The target was FAD assembly factor SdhE from Hyphomicrobiales.

Target sequence: MTLHDPHETRRKRLLWRATRRGIKEMDLIVGGFAAANLAGMDSDTLDAFERLLDIPDTDLLAYATNQATIPLHLKSALLEAVLVFRPDVTR

Starting antibody Fv, numbered sequentially along each chain: VH: EVQLVESGGGLVQPGGSLRLSCAASGFTISKYDMHWVRQAPGKGLEWVAYINPSGGTTYYADSVKGRFTISADTSKNTAYLQMNSLRAEDTAVYYCARSRGYRKHGLFAYWGQGTLVTVSS VL: DIQMTQSPSSLSASVGDRVTITCRASQSIYSFLAWYQQKPGKAPKLLIYSASNLESGVPSRFSGSRSGTDFTLTISSLQPEDFATYYCQQHLLRPFTFGQGTKVEIK

A model of the two together, with the target as the first chain:
Amino acid sequence: MTLHDPHETRRKRLLWRATRRGIKEMDLIVGGFAAANLAGMDSDTLDAFERLLDIPDTDLLAYATNQATIPLHLKSALLEAVLVFRPDVTR
Amino acid sequence: EVQLVESGGGLVQPGGSLRLSCAASGFTISKYDMHWVRQAPGKGLEWVAYINPSGGTTYYADSVKGRFTISADTSKNTAYLQMNSLRAEDTAVYYCARSRGYRKHGLFAYWGQGTLVTVSS
Amino acid sequence: DIQMTQSPSSLSASVGDRVTITCRASQSIYSFLAWYQQKPGKAPKLLIYSASNLESGVPSRFSGSRSGTDFTLTISSLQPEDFATYYCQQHLLRPFTFGQGTKVEIK
Repeated sequence: MTLHDPHETRRKRLLWRATRRGIKEMDLIVGGFAAANLAGMDSDTLDAFERLLDIPDTDLLAYATNQATIPLHLKSALLEAVLVFRPDVTR
Repeated sequence: EVQLVESGGGLVQPGGSLRLSCAASGFTISKYDMHWVRQAPGKGLEWVAYINPSGGTTYYADSVKGRFTISADTSKNTAYLQMNSLRAEDTAVYYCARSRGYRKHGLFAYWGQGTLVTVSS
Repeated sequence: DIQMTQSPSSLSASVGDRVTITCRASQSIYSFLAWYQQKPGKAPKLLIYSASNLESGVPSRFSGSRSGTDFTLTISSLQPEDFATYYCQQHLLRPFTFGQGTKVEIK
């Protein structure tokens, strides 16, 4: 049982950032990934996810739709996992 | 209580076909990813395929792509694995598994007891 | 594909022993690692998810940790019911891949 979560405030802030993007598709994809996974992220994973959220929405959308190649310095398994996430439309 | 019951395993010749069923109870399969994971006798676990029954999205391991088809019938609360062009290396116990939670890809909290598929001439 | 390399392949231990099993990912999977226990003739049982989170109903003698791409399952005081095969599995990217397993046997 994890009644005490030292990262609770951080997870809430990151969820807010992930779901309040400037593009509807990115709200669904990035926000959906965050909703499903933030609770299980350790400190280093939260750091990586936070850096991922700094990527502009127009860039993320271009990567997700294969309109641009992910630059080597941004490439990661976490970014790949986010970009292939399928939002659950049935709830 | 969540339960998964596999059926349809058996002995089949190479090149043959089998259809496995995974009857689910205690939850609605349309709300969860459903997976097949197999284990060859005396060997480890290998993920085979998954389906999101609500959207129909499927993915397959390279070892079975083009030969196996995963599907679901939400009215029967049942997932299926159609296995065609079977090979000796497909011999395994096949487990049906459900994700741990809503949208929790690749994390298998619930498993059936498995059904044995033997591919032998 | 992300390869999971597990060690040792088997070990012998006595009741009460501290047992450690390691798993290495071929690339960063962050904290997206699960541990399963499997007894002969039974389906696997989820023990730990997200590297260190204990699944409900799993005894507290089980714990998981991460250092980079190296993950450890620890049983602090081995019990008779813990003799089984243990598998790690990454749950970040398809295809979801497992380690080859570690069989824990009675010494």

All structures and binding effects described here were computed, and none was measured.

## Candidate 1: light 31

With lysine in place of light Ser31, predicted affinity fell sharply. In the reference, initially the starting design, this CDR-L1 serine hydrogen-bonded to target Thr45 and the Gly40 backbone and lay against Asp42. Lysine might have paired with that aspartate, but the candidate could not be placed reliably on the target. A long side chain probably could not fit where the short hydroxyl had.

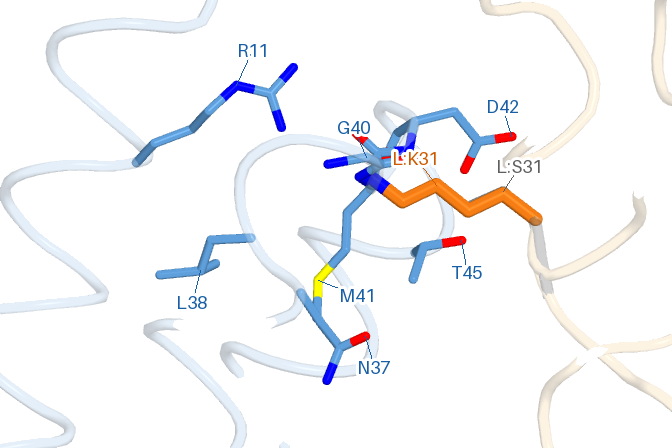
Lysine (orange) in place of light Ser31 (gray), overlaid on the earlier pose, with target residues including Gly40, Asp42 and Thr45 in blue. Each close-up shows one of several predicted models, with close polar atoms joined by dashes; the description keeps to bonds found in a majority of the models.

## Candidate 2: light 32

With leucine in place of light Phe32, the modeled association seemed to deteriorate greatly. The CDR-L1 ring had rested against target Asn37 and Leu78, and no dependable complex emerged without it. Since leucine is also nonpolar, the site appeared to need the size or flat shape of phenylalanine as well.

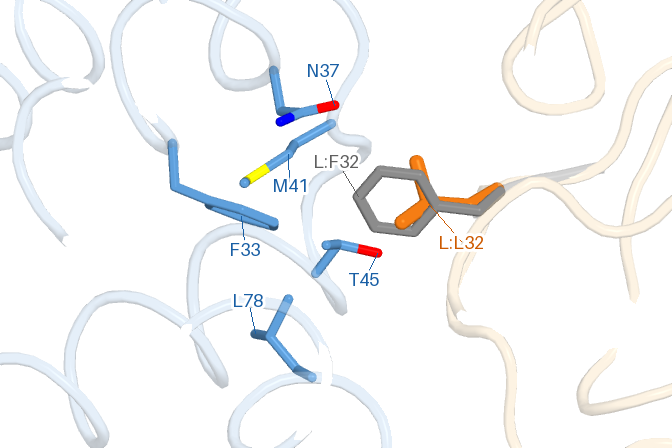
Leucine in place of light Phe32, with target Phe33, Asn37 and Leu78.

## Candidate 3: heavy 104 and light 30

Predicted affinity with leucine in place of heavy Lys104 and glycine in place of light Tyr30 turned out far lower. The CDR-H3 lysine had hydrogen-bonded to the backbone of target Ala36, while the CDR-L1 tyrosine had covered Thr45, Ala48 and Leu78. Leucine's side chain cannot hydrogen-bond, and glycine has none to pack. The binding mode became uncertain, and neither mutation could be blamed alone.

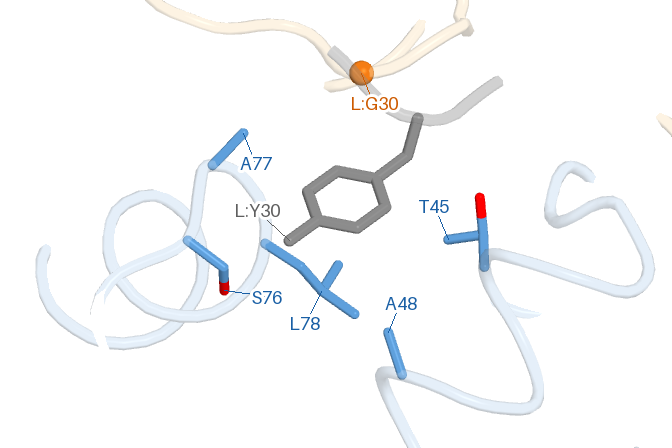
Glycine in place of light Tyr30, with target Thr45, Ala48 and Leu78.

## Candidate 4: heavy 102 and light 30

The modeled complex suggested that arginine in place of heavy Tyr102, together with glycine in place of light Tyr30, greatly loosened binding relative to the reference. Arginine formed a salt bridge with target Asp88, where the CDR-H3 tyrosine had only packed. Glycine, however, merely grazed Thr45, the binder shifted, and light Phe32 lost Leu78. The new charge pair seemingly could not offset the lost nonpolar packing.

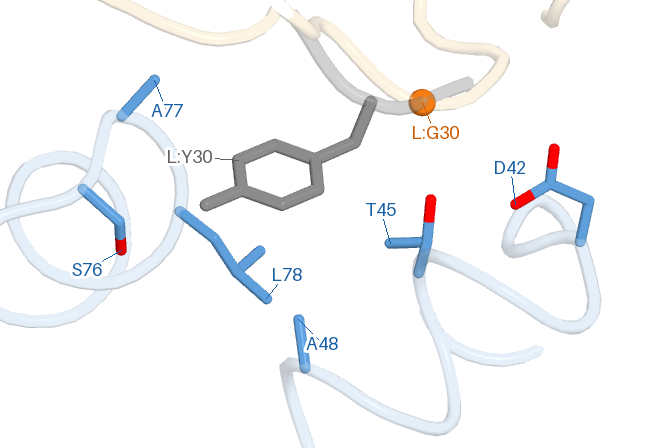
Glycine in place of light Tyr30, with target Thr45, Ala48, Ala77 and Leu78.

## Candidate 5: heavy 103 and light 31

For tyrosine in place of heavy Arg103 and glycine in place of light Ser31, the computed verdict was strongly unfavorable. Tyrosine settled against target Ala36, which arginine had only brushed, while heavy Tyr102 left Asp88. Glycine kept its backbone hydrogen bond to Thr45 but gave up the serine's other interactions. The missing hydroxyl was a plausible cause, though the pairing left this unproven.

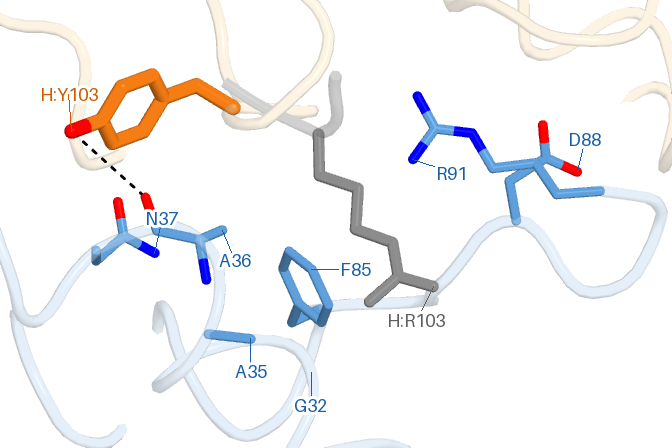
Tyrosine in place of heavy Arg103, with target Ala36, Phe85 and Asp88.

## Candidate 6: heavy 102

With glycine in place of heavy Tyr102, predicted affinity stayed about where it was. The contact with target Asp88 vanished, while heavy Arg103 came to rest on Phe85 and light Tyr30 on Ala77. Either the ring had contributed little or these adjustments compensated for it. The reference kept its tyrosine.

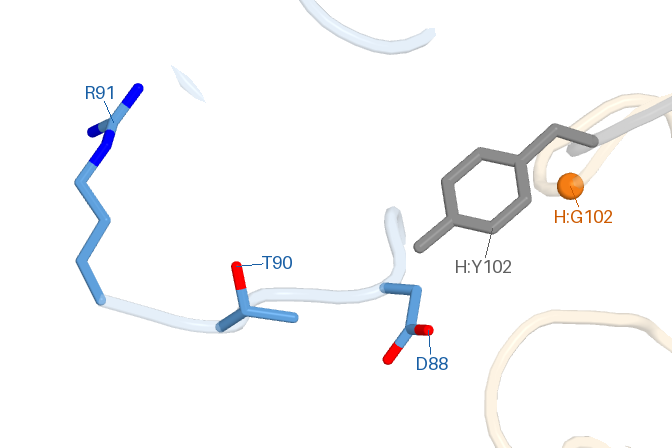
Glycine in place of heavy Tyr102, with target Asp88, Thr90 and Arg91.

## Candidate 7: light 32 and 93

With histidine in place of light Phe32 and isoleucine in place of light Leu93, the modeled association seemed to weaken severely. No convincing pose was found. Histidine offered a smaller, more polar ring to target Asn37 and Leu78. Isoleucine branches nearer the backbone than leucine, which may have disturbed the CDR-L3 fit against Ala77, Glu80 and Ala81. Their effects could not be separated.

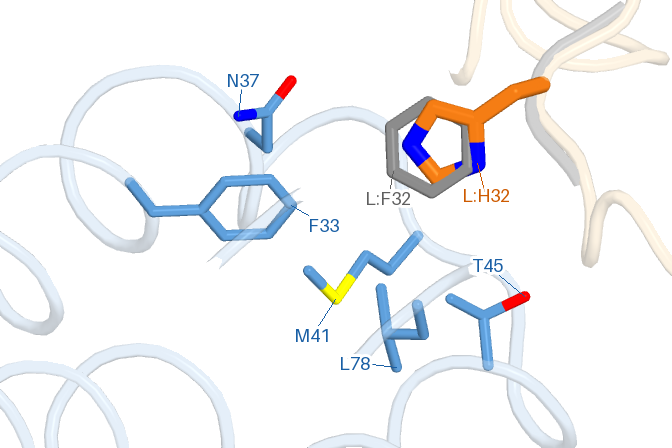
Histidine in place of light Phe32, overlaid on the earlier pose, with target Phe33, Asn37 and Leu78.

## Candidate 8: light 31

Predicted affinity with glutamine in place of light Ser31 proved much lower. Glutamine can donate and accept hydrogen bonds, yet no reliable complex replaced the serine's arrangement with target Gly40, Asp42 and Thr45. Because this neutral residue fared like lysine, excess length was a likelier explanation than charge.

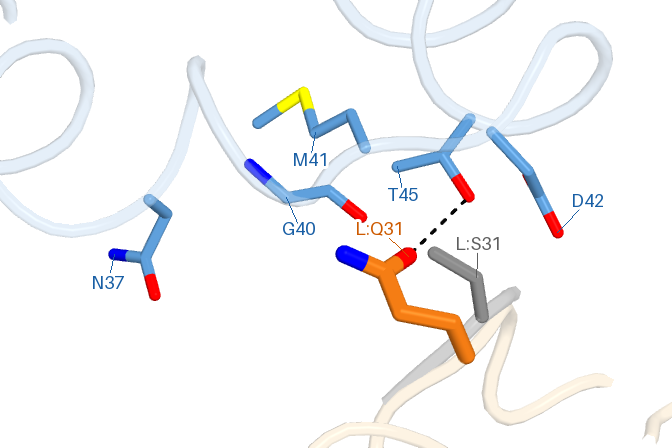
Glutamine in place of light Ser31, with target Gly40, Asp42 and Thr45.

## Candidate 9: light 32 and 93

The model suggested that serine in place of both light Phe32 and light Leu93 made binding far looser than in the reference. The original residues had covered target Asn37 and Leu78 and the helical surface at Ala77, Glu80 and Ala81. Small polar side chains probably left this largely nonpolar area uncovered, and the binder's position could not be established.

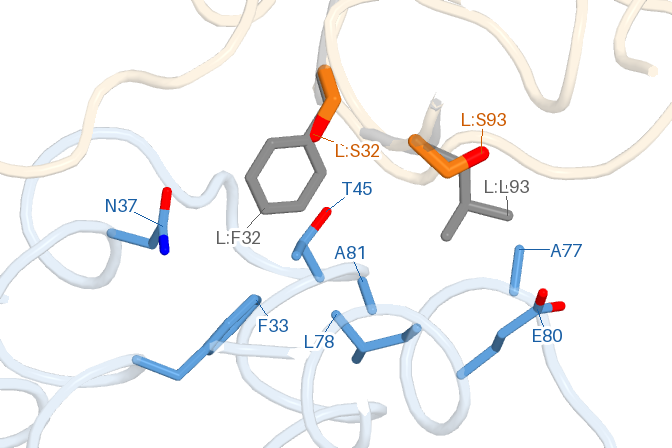
Serines in place of light Phe32 and Leu93, overlaid on the earlier pose, with target Asn37, Ala77, Leu78, Glu80 and Ala81.

## Candidate 10: light 32 and 92

For glutamate in place of light Phe32 and isoleucine in place of light Leu92, the predicted verdict was heavily unfavorable. Glutamate scarcely reached target Asn37 and missed Leu78. Isoleucine retained Ala77 and Leu78 but lost Ala81. Light Ser31 also released Gly40, and heavy Arg103 displaced heavy His105 as the contact for Phe85. Exchanging the ring for a charge was probably costly, although isoleucine may have contributed.

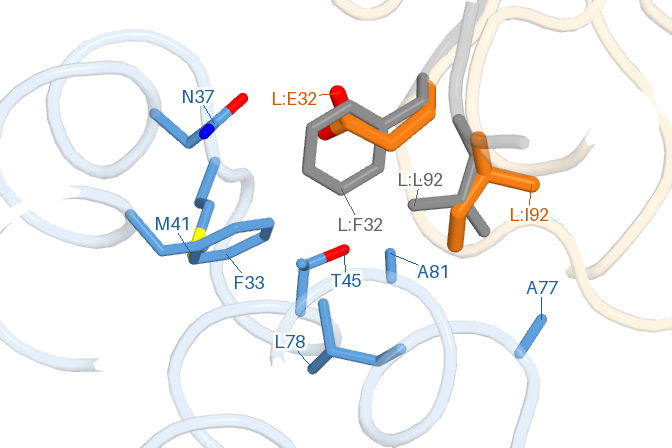
Isoleucine in place of light Leu92 and glutamate in place of light Phe32, with target Asn37, Ala77, Leu78 and Ala81.

## Candidate 11: heavy 103

With glycine in place of heavy Arg103, predicted affinity rose. Arginine had hovered near target Gly32, Ala35, Ala36, Phe85 and Asp88 without engaging them firmly. Glycine also made only glancing contacts, but neighboring heavy Tyr102 now reached Pro87. Removing a long, charged side chain with no firm partner may have let CDR-H3 settle more comfortably. This candidate became the reference.

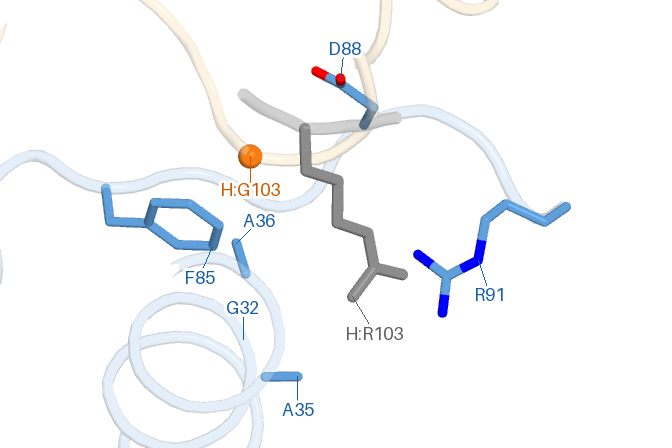
Glycine in place of heavy Arg103, with target Gly32, Ala36, Phe85 and Asp88.

## Candidate 12: heavy 33 and 104

With tyrosine in place of heavy Asp33 and glutamine in place of heavy Lys104, the modeled association seemed to improve. The CDR-H1 aspartate had made no lasting contact, whereas tyrosine hydrogen-bonded to the backbone of target Arg86 and lay against Asp88. Glutamine gave up the lysine's bond to Ala36, and heavy Tyr102 lost Pro87 and Arg91, but heavy His105 and the heavy Gly103 backbone both gained hydrogen bonds to Asp88.

Replacing an acid near this acidic target loop with a hydrogen-bonding ring plausibly helped, although neither mutation was tested alone. Both were carried into the new reference.

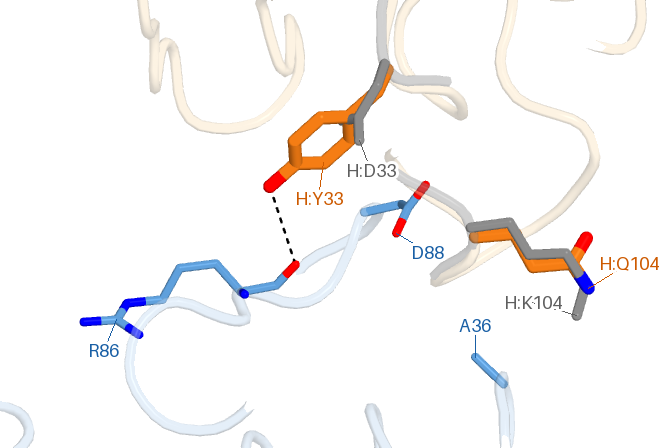
Tyrosine in place of heavy Asp33 and glutamine in place of heavy Lys104, with target Ala36, Arg86 and Asp88.

## Candidate 13: heavy 32 and 103

Predicted affinity with arginine in place of heavy Tyr32 and tyrosine in place of heavy Gly103 turned out essentially unchanged. Arginine found no steady partner where the old ring had skimmed target Asp88. The new tyrosine packed against Gly32, Phe33, Ala36 and Phe85 and hydrogen-bonded to Asn37 and the Leu28 backbone. Meanwhile, heavy positions 102, 103 and 105 lost their hold on Asp88. Gains and losses apparently canceled, and the reference stood.

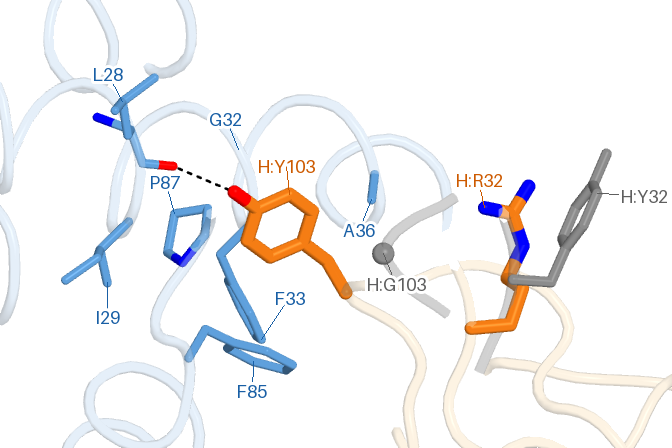
Tyrosine in place of heavy Gly103 and arginine in place of heavy Tyr32, with target Leu28, Phe33, Ala36 and Phe85.

## Candidate 14: light 50 and 93

The computed complex suggested that threonine in place of light Ser50, with arginine in place of light Leu93, substantially loosened binding. Threonine preserved the CDR-L2 contact with target Gly40. Arginine kept Ala77 and formed a salt bridge with Glu80 but lost Ala81. Elsewhere, heavy 103 and 104 gained hydrogen bonds, while light Ser31 lost its bond to Gly40 and light Arg66 its bond to Thr45. Either mutation could have unsettled this polar cluster, which appeared to matter more than the additions.

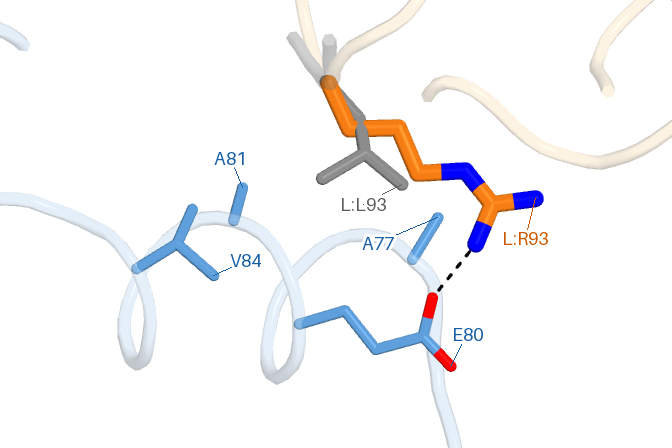
Arginine in place of light Leu93, with target Ala77, Glu80, Ala81 and Val84.

## Candidate 15: heavy 103

For arginine in place of heavy Gly103, the predicted verdict was strongly unfavorable. The restored arginine packed against target Gly32 and Phe85, but the hydrogen bonds to Asp88 from its backbone and from heavy His105 disappeared. Tyrosine had been tolerated here in candidate 13 despite similar losses, so bulk alone was an unlikely cause. Arginine probably brought a charge into a nonpolar patch without the compensating fit of a ring.

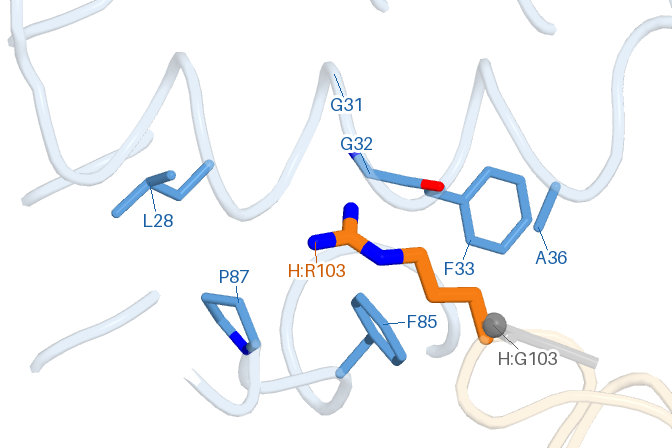
Arginine in place of heavy Gly103, with target Gly32, Phe33, Ala36 and Phe85.

## Candidate 16: light 31

With lysine in place of light Ser31, now in the updated reference, predicted affinity dropped steeply. The serine had still engaged target Gly40, Asp42 and Thr45, and its replacement again left no trustworthy pose. The improved heavy chain evidently could not make up for disrupting this site.

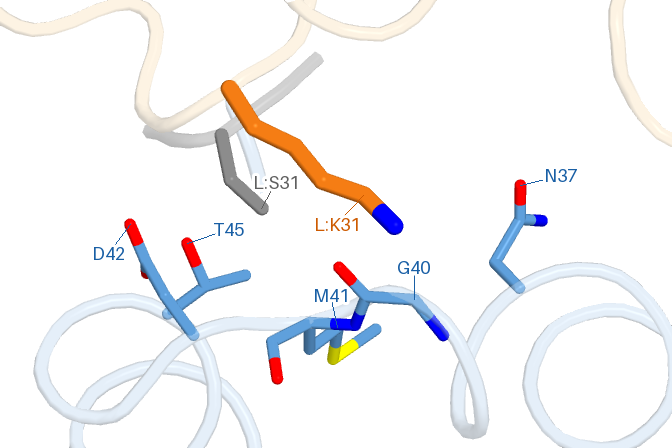
Lysine in place of light Ser31, with target Gly40, Asp42 and Thr45.

## What the predictions favored

The best design was candidate 12, which carried heavy Tyr33, Gly103 and Gln104 and an unchanged light chain. Its interface was modeled with confidence, and its predicted binding was far better than that of the starting design.

Final sequence: VH: EVQLVESGGGLVQPGGSLRLSCAASGFTISKYYMHWVRQAPGKGLEWVAYINPSGGTTYYADSVKGRFTISADTSKNTAYLQMNSLRAEDTAVYYCARSRGYGQHGLFAYWGQGTLVTVSS VL: DIQMTQSPSSLSASVGDRVTITCRASQSIYSFLAWYQQKPGKAPKLLIYSASNLESGVPSRFSGSRSGTDFTLTISSLQPEDFATYYCQQHLLRPFTFGQGTKVEIK

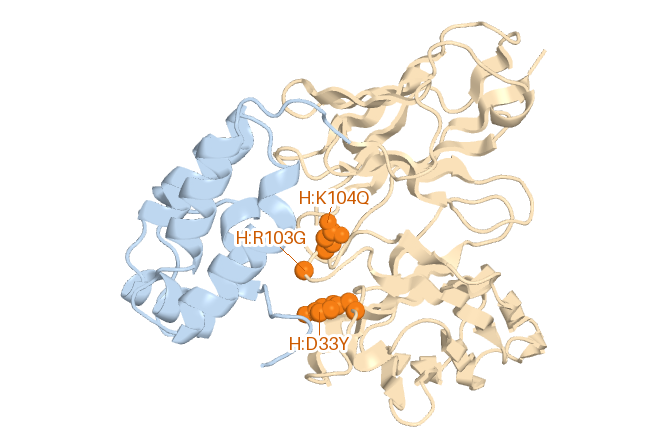
The final complex, with the target in pale blue, the binder in pale orange and side chains that differ from the start as orange spheres.

Against the target's helices, the predictions favored aromatic and aliphatic packing from the light chain: Phe32 on target Phe33, Asn37 and Leu78, Tyr30 on Thr45, Ala48 and Leu78, and Leu92 and Leu93 around Ala77 and Ala81. The evidence was firmest for Phe32, since the others were changed only in pairs. Target Gly40, Asp42 and Thr45 called for a short hydroxyl side chain at light 31, supported by light Arg66, a framework residue that formed a salt bridge with Asp42.

The room for improvement lay at the target loop from Phe85 to Val89. There the models favored tyrosine at heavy 33, introduced together with Gln104, and hydrogen bonds to Asp88 from heavy His105 and the Gly103 backbone, with heavy Lys31 and Asn52 also touching the loop. They disfavored arginine at heavy 103, longer side chains at light 31 and loss of the light-chain aromatic rings. New salt bridges did not rescue candidates that gave up established packing or hydrogen bonds.